Scientist: The target is the sulfur carrier subunit of molybdopterin synthase from a Planctomycetota bacterium, or possibly one domain of it, and the binder is a nanobody.

Target sequence: MPLQESVLRSVAMGSVTVSLFAGMAELAGSRRLEIPWAGGTVGALRSALKVACPAVGPLLARSAVAVAGRYAADDSAVVAGDDVAVIPPVSGG

Starting nanobody: QVQLQESGGGLVQAGGSLRLSCAVSGITISTYILYWYRQAPGKQRELVAIILTGGGTDYADSAKGRFTISRDNTKNTVYLQMDNLKPEDTAVYYCNAEDPDDDYWGQGTQVTVSS

Here is the predicted structure of the unmutated complex.
């Protein structure tokens, strides 16, 4: 987490638009969620998603996060404007 | 008009291989997540394999180590290589293309694995 970067920025906050696929979209009632985002990890983004849309919590816990079309680990960085998707697990139809 | 057309199915003996193709027209697959699903008689449709826009893949437990999903963006086609086929792989196989706005399905191709 780049602490110095967050201290230097103004109160204006960027965002990330998170694309939701398959069962995630159904639970959220939307194929996209816009999350206020100043930077952080994929893990932090999961927490922000759960706060923004509690209904997705159980499935989100079992879902992968993709950044720029590639699966990303929870310690991977996400910056405002990144192409982020949540992909439910591959099991059942 | 978007069309997904599966091919390559058929009858094969257990232990054999098949390669499914899904030719896509009306959209460019490079921006879509691509899936293979299957549905056996009397069963619910199940997701078998997924390939992300950047190339990451994942598989159902029943398919891991035996099936390989791939895409060729220049031919606008997605593939499923199926090796070491078992009778329980018998199903209609469907390709699916999804992005945040749209969700397109093929009509399916029958795969039958005899013992």
């Amino acid at each position: 987490m780049p602490l110095q970067e967050s201290v230097l920025r103004s109160v204006a906050m960027g965002s990330v638009t998170v694309s939701l696929f398959a069962g995630m979209a159904e639970l959220a009632g939307s194929r996209r969620l816009e999350i206020p985002w100043a930077g952080g990890t994929v893990g932090a983004l999961r927490s922000a998603l759960k706060v923004a849309c509690p209904a997705v919590g159980p499935l989100l816990a079992r879902s992968a996060v993709a950044v720029a079309g590639r699966y990303a680990a929870d310690d991977s960085a996400v910056v405002a404007g990144d192409d982020v998707a949540v992909i439910p697990p591959v099991s059942g139809g | 008009q978007v069309q997904l057309q599966e091919s390559g199915g058929g009858l094969v003996q257990a232990g054999g291989s098949l390669r499914l193709s899904c030719a896509v027209s009306g959209i460019t697959i490079s921006t879509y997540i691509l899936y293979w699903y299957r549905q056996a008689p009397g069963k619910q449709r199940e997701l078998v394999a997924i390939i992300l826009t950047g190339g990451g893949t994942d598989y159902a437990d029943s398919a891991k180590g035996r099936f390989t999903i791939s895409r060729d963006n220049t031919k606008n086609t997605v593939y499923l290589q199926m090796d070491n086929l078992k009778p329980e792989d018998t199903a209609v196989y469907y390709c699916n293309a999804e992005d945040p706005d749209d969700d397109y399905w093929g009509q399916g191709t029958q795969v039958t694995v005899s013992s």

What is the site like?

Colleague: It spans loops and strands. Numbering each chain sequentially, the binder's CDR2 lies against target G69, R70, Y71, I87 and V90, while CDR3 meets target F21, A22, R31 and R32. All structures and binding effects here are computed, not measured, and may be mistaken.

Scientist: What happens in the first trial, G54D in CDR2?

Colleague: It ranks lower than the parent, meaning the best design so far. The glycine makes a backbone hydrogen bond with target G69, and the variant cannot be placed reliably. A side chain may disturb that close approach.

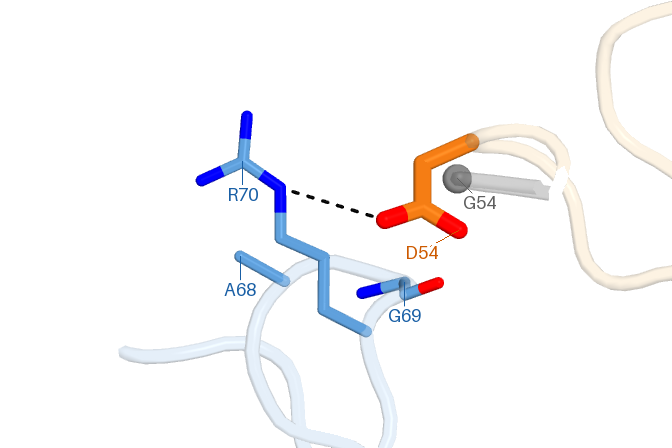
G54D is shown near target A68, G69 and R70, with the old side chain gray, the new one orange and target residues blue. In every panel, a dashed line is a polar contact in that particular model; the text follows the consensus of the predictions, so the two can differ.

Scientist: And D99N, in CDR3?

Colleague: Predicted affinity is essentially unchanged, so the parent stays. Both side chains only graze target F21 and R31, suggesting that this charge contributes little.

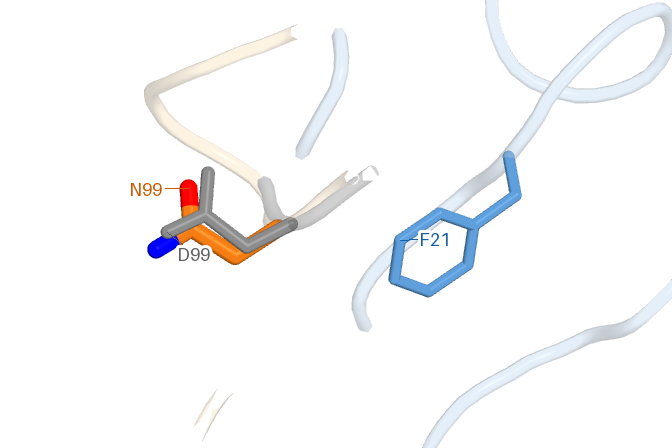
D99N is shown with target F21.

Scientist: What about D101A, in the same loop?

Colleague: That is a predicted loss. The aspartate forms a salt bridge with target R32. The variant's placement is uncertain, but alanine has no charge with which to pair an arginine.

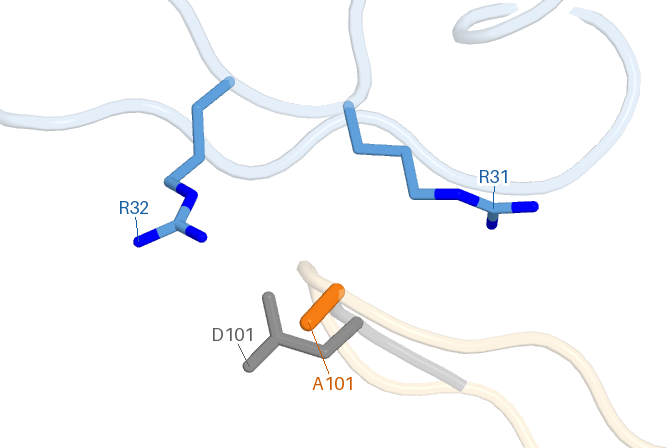
D101A is shown beside target R31 and R32.

Scientist: How does D99G fare?

Colleague: The modelled interaction gets weaker, with no dependable arrangement of the complex. The aspartate's marginal contacts don't explain this, though glycine might make CDR3 too flexible.

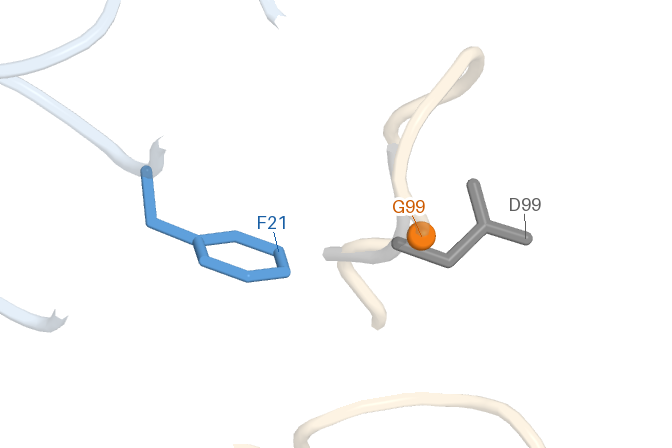
D99G appears with target F21.

Scientist: What does G54N do?

Colleague: It ranks far lower. Where glycine bonds to the backbone of target G69, asparagine yields no clear fit. Both a neutral and an acidic replacement lose, so the cause is probably space or backbone shape.

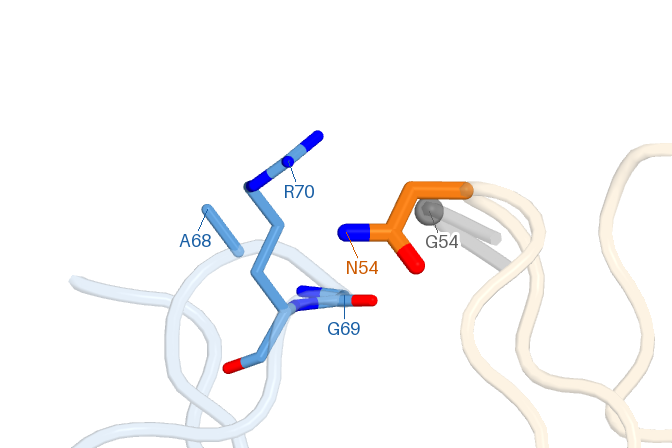
G54N is shown near target A68, G69 and R70.

Scientist: And Y59F, in CDR2?

Colleague: It ranks about level and isn't kept. Either ring just brushes target V90, so the tyrosine hydroxyl seems dispensable.

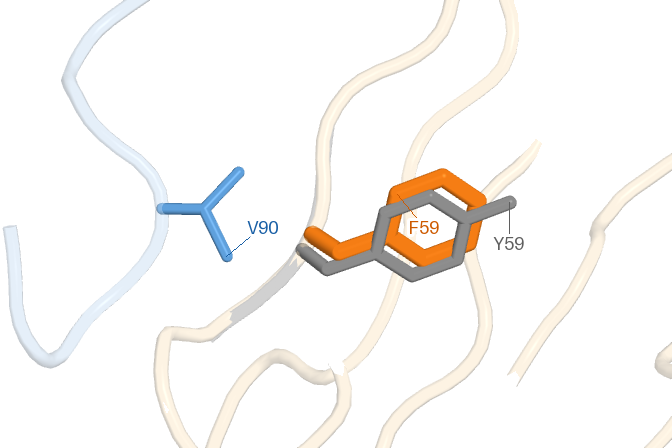
Y59F is shown with target V90.

Scientist: What comes of I50M, also in CDR2?

Colleague: Predicted affinity decreases. Isoleucine rests against target V90, while methionine's contacts are unresolved. Both are hydrophobic, so the stiffer, branched shape may be what suits this spot.

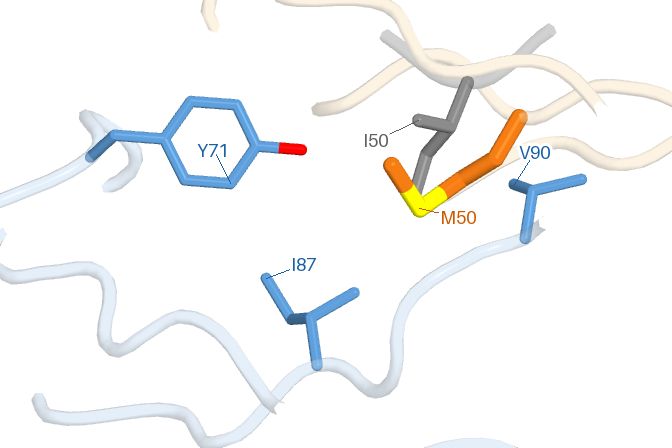
I50M appears among target Y71, I87 and V90.

Scientist: How about L52H, two residues along?

Colleague: That is a large predicted loss. Leucine nestles against target G69, R70, Y71 and I87, and the variant has no convincing placement. A flat, polar histidine probably cannot reproduce that packing.

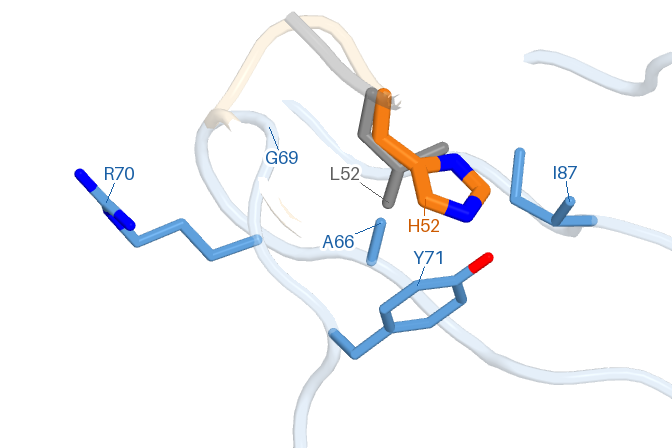
L52H is overlaid on the parent's pose, near target A66, G69, R70, Y71 and I87.

Scientist: Back in CDR3, what does E98W do?

Colleague: It is expected to be a much weaker binder. Glutamate lies against target F21, hydrogen-bonds to the backbone of A22 and forms a salt bridge with R31. Tryptophan's position is uncertain, but it adds bulk and lacks the carboxylate behind those polar contacts.

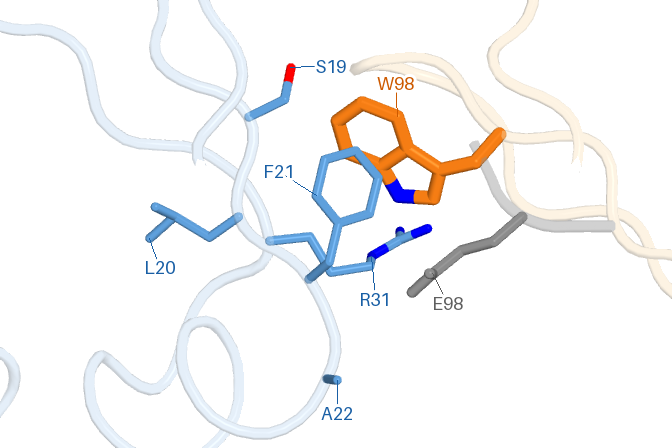
E98W is shown with target S19, L20, F21, A22 and R31.

Scientist: And the substitution D99P?

Colleague: Predicted affinity decreases sharply, and no reliable complex emerges. The aspartate hardly meets the target, so proline may act by distorting the loop. With asparagine tolerated and glycine disfavored, backbone behavior seems more important here than charge.

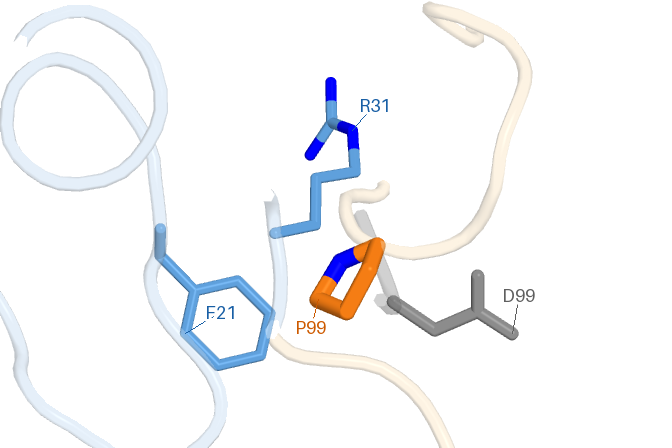
D99P is overlaid on the parent's pose, beside target F21 and R31.

Scientist: What happens with G56V, in CDR2?

Colleague: It ranks lower. Glycine only skims target G69 and Y71, and valine's contacts cannot be assigned. A branched, nonpolar side chain may be a poor match for this spot.

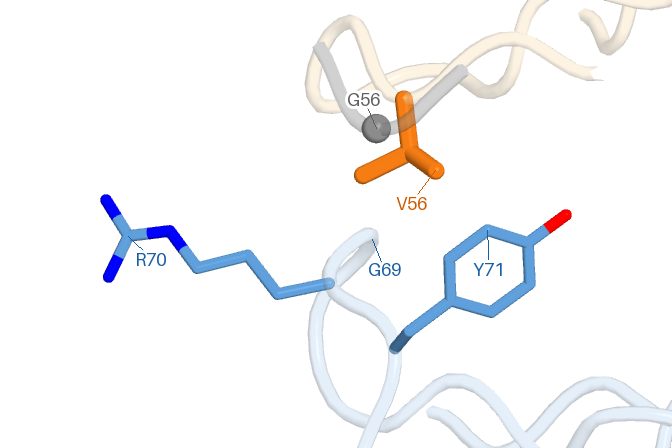
G56V appears near target G69, R70 and Y71.

Scientist: How does P100L, in CDR3, compare?

Colleague: The modelled interaction gets weaker. Proline sits against target F21 and R32, whereas the variant finds no settled position. Leucine is also nonpolar, but may lack the necessary compactness or rigidity.

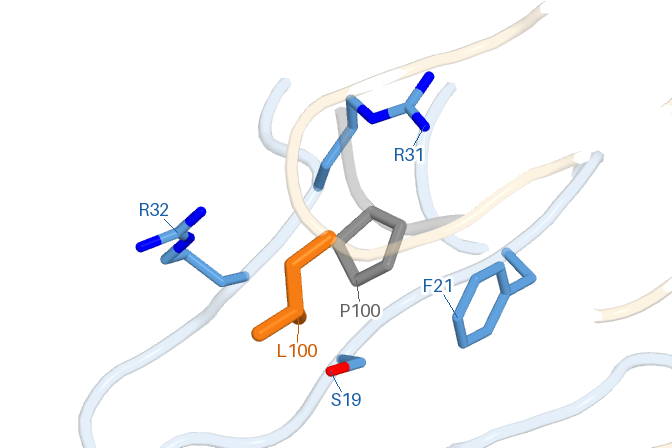
P100L is shown with target S19, F21, R31 and R32.

Scientist: And P100G?

Colleague: That is also a predicted loss, with uncertain geometry. Glycine removes the ring that meets target F21 and R32. Since larger and smaller residues both lose, proline's particular shape probably matters.

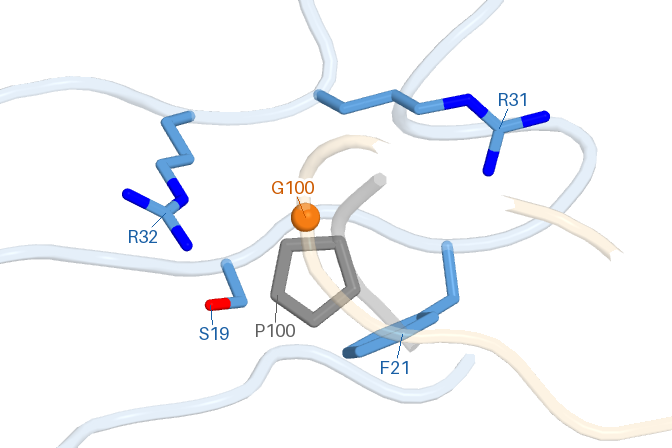
P100G is shown with target S19, F21, R31 and R32.

Scientist: What about I50K?

Colleague: It ranks far lower. No trustworthy fit replaces isoleucine's contact with target V90. Lysine is flexible like methionine and would also bring a charge to a nonpolar contact, which may explain its larger loss.

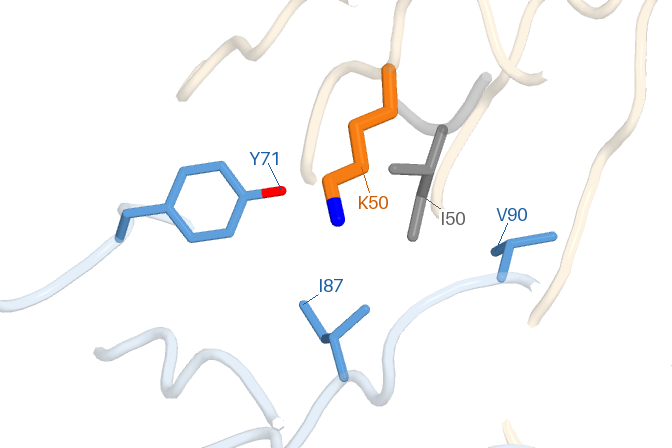
I50K appears among target Y71, I87 and V90.

Scientist: What does G56D do?

Colleague: It gives a large predicted gain and becomes the parent. Where glycine made only glancing contact, aspartate lies against target R70 and Y71 and hydrogen-bonds to the Y71 backbone. Valine's side chain can neither accept that bond nor complement the arginine's charge, which could explain their opposite outcomes. Elsewhere, binder I33 gains contact with target I87, and binder P100 loses its packing against target R32.

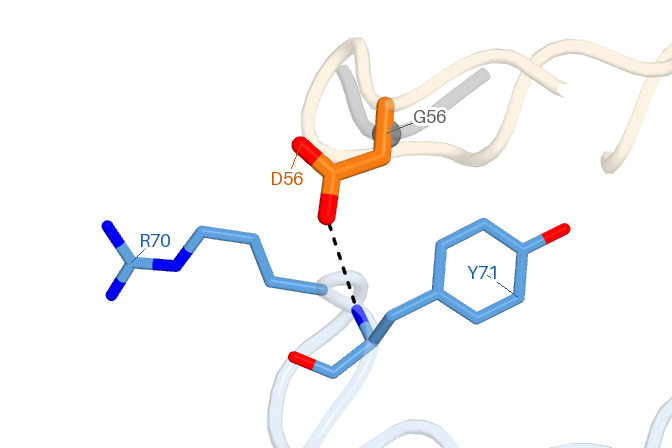
G56D is shown beside target R70 and Y71.

Scientist: From that parent, how does D56P fare?

Colleague: The modelled interaction gets much weaker. Aspartate engages target R70 and Y71, and the variant cannot be positioned with confidence. Proline lacks the charge and the hydrogen-bonding side chain, and may also strain CDR2.

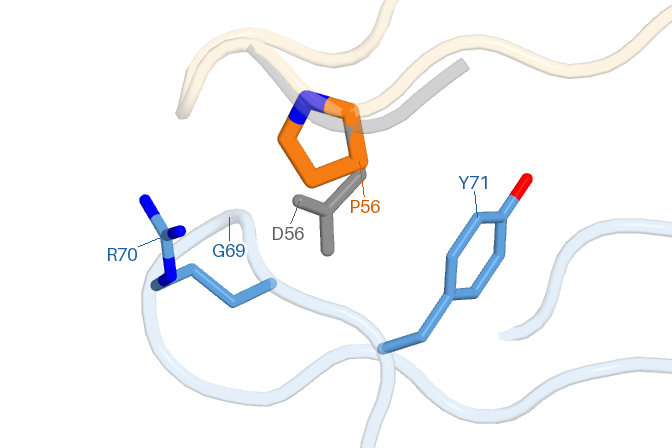
D56P appears near target G69, R70 and Y71.

Scientist: And Y59S?

Colleague: Predicted affinity increases, making this the new parent. Tyrosine lightly touches target V90 and S91, and serine only grazes V90. Meanwhile, the backbone of binder G54 gains a hydrogen bond to target R70, and binder I33 loses its contact with target I87. As phenylalanine made little difference on the earlier parent, removing the ring may let CDR2 settle differently, but the local contacts don't explain the gain.

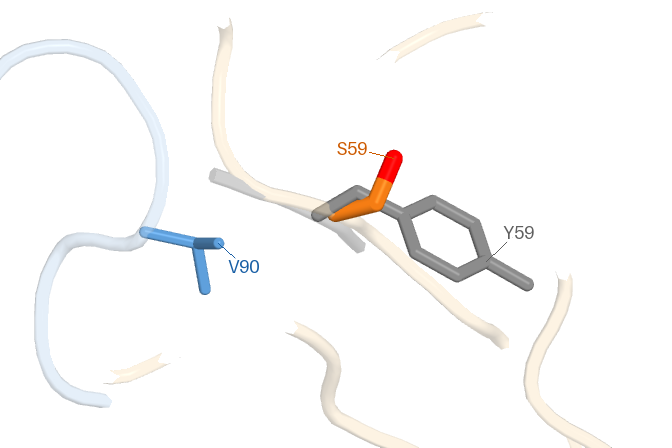
Y59S is shown with target V90.

Scientist: What comes of D102S, in CDR3?

Colleague: It ranks about the same and isn't carried forward. Aspartate has no lasting contact with the target, and serine scarcely reaches target R31, so the position looks peripheral.

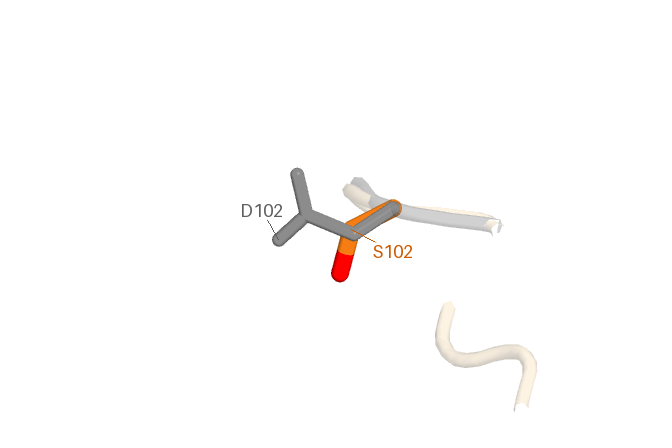
D102S is shown with no target residue near enough to draw.

Scientist: How about Y35E, in CDR1?

Colleague: It is expected to be a far weaker binder. Tyrosine just brushes target F21 and P88, and glutamate makes no consistent contact. Binder I50 also loses its packing against target V90, and binder E98 its hydrogen bond to target A22. The tyrosine may therefore support both sides of the interface.

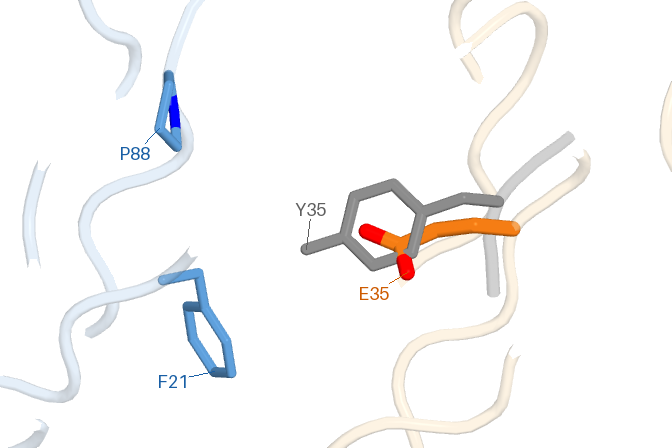
Y35E appears with target F21 and P88.

Scientist: Which design is best overall?

Colleague: The one carrying G56D and Y59S. It ranks far higher than the start, and its interface is predicted with moderate confidence. In that model, binder D56 also forms a salt bridge with target R70, and binder P100 does rest against target R32.

Final nanobody: QVQLQESGGGLVQAGGSLRLSCAVSGITISTYILYWYRQAPGKQRELVAIILTGGDTDSADSAKGRFTISRDNTKNTVYLQMDNLKPEDTAVYYCNAEDPDDDYWGQGTQVTVSS

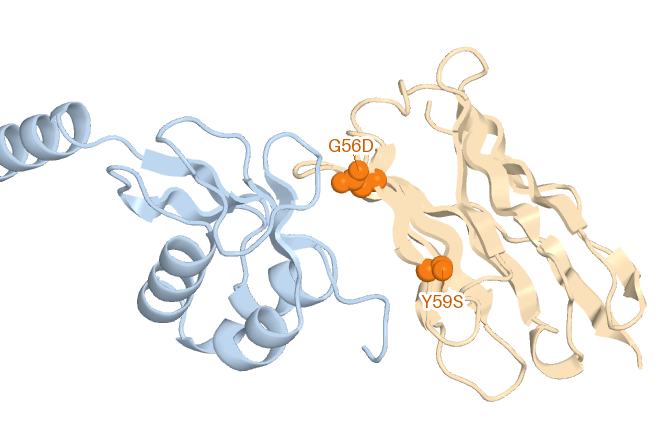
The whole final complex is shown with the target pale blue, the binder pale orange and the side chains changed from the start as orange spheres.

Scientist: So what does this target want from a binder?

Colleague: The predictions favor acidic side chains at binder positions 56, 98 and 101, facing target R70, R31 and R32 respectively. They also favor well-fitted nonpolar packing: binder I33 and P100 against target F21, binder L47 and I50 against target V90, and binder L52 against target Y71 and I87. In the rest of the binder, they prefer glycine at 54, tyrosine at 35, serine at 59, and aspartate or asparagine at 99.

They argue against methionine or lysine at 50, histidine at 52, valine or proline at 56, and glycine or proline at 99. They also discourage giving up the binder's G54, P100 or salt-bridging acids, or replacing Y35 just because it makes so little direct contact.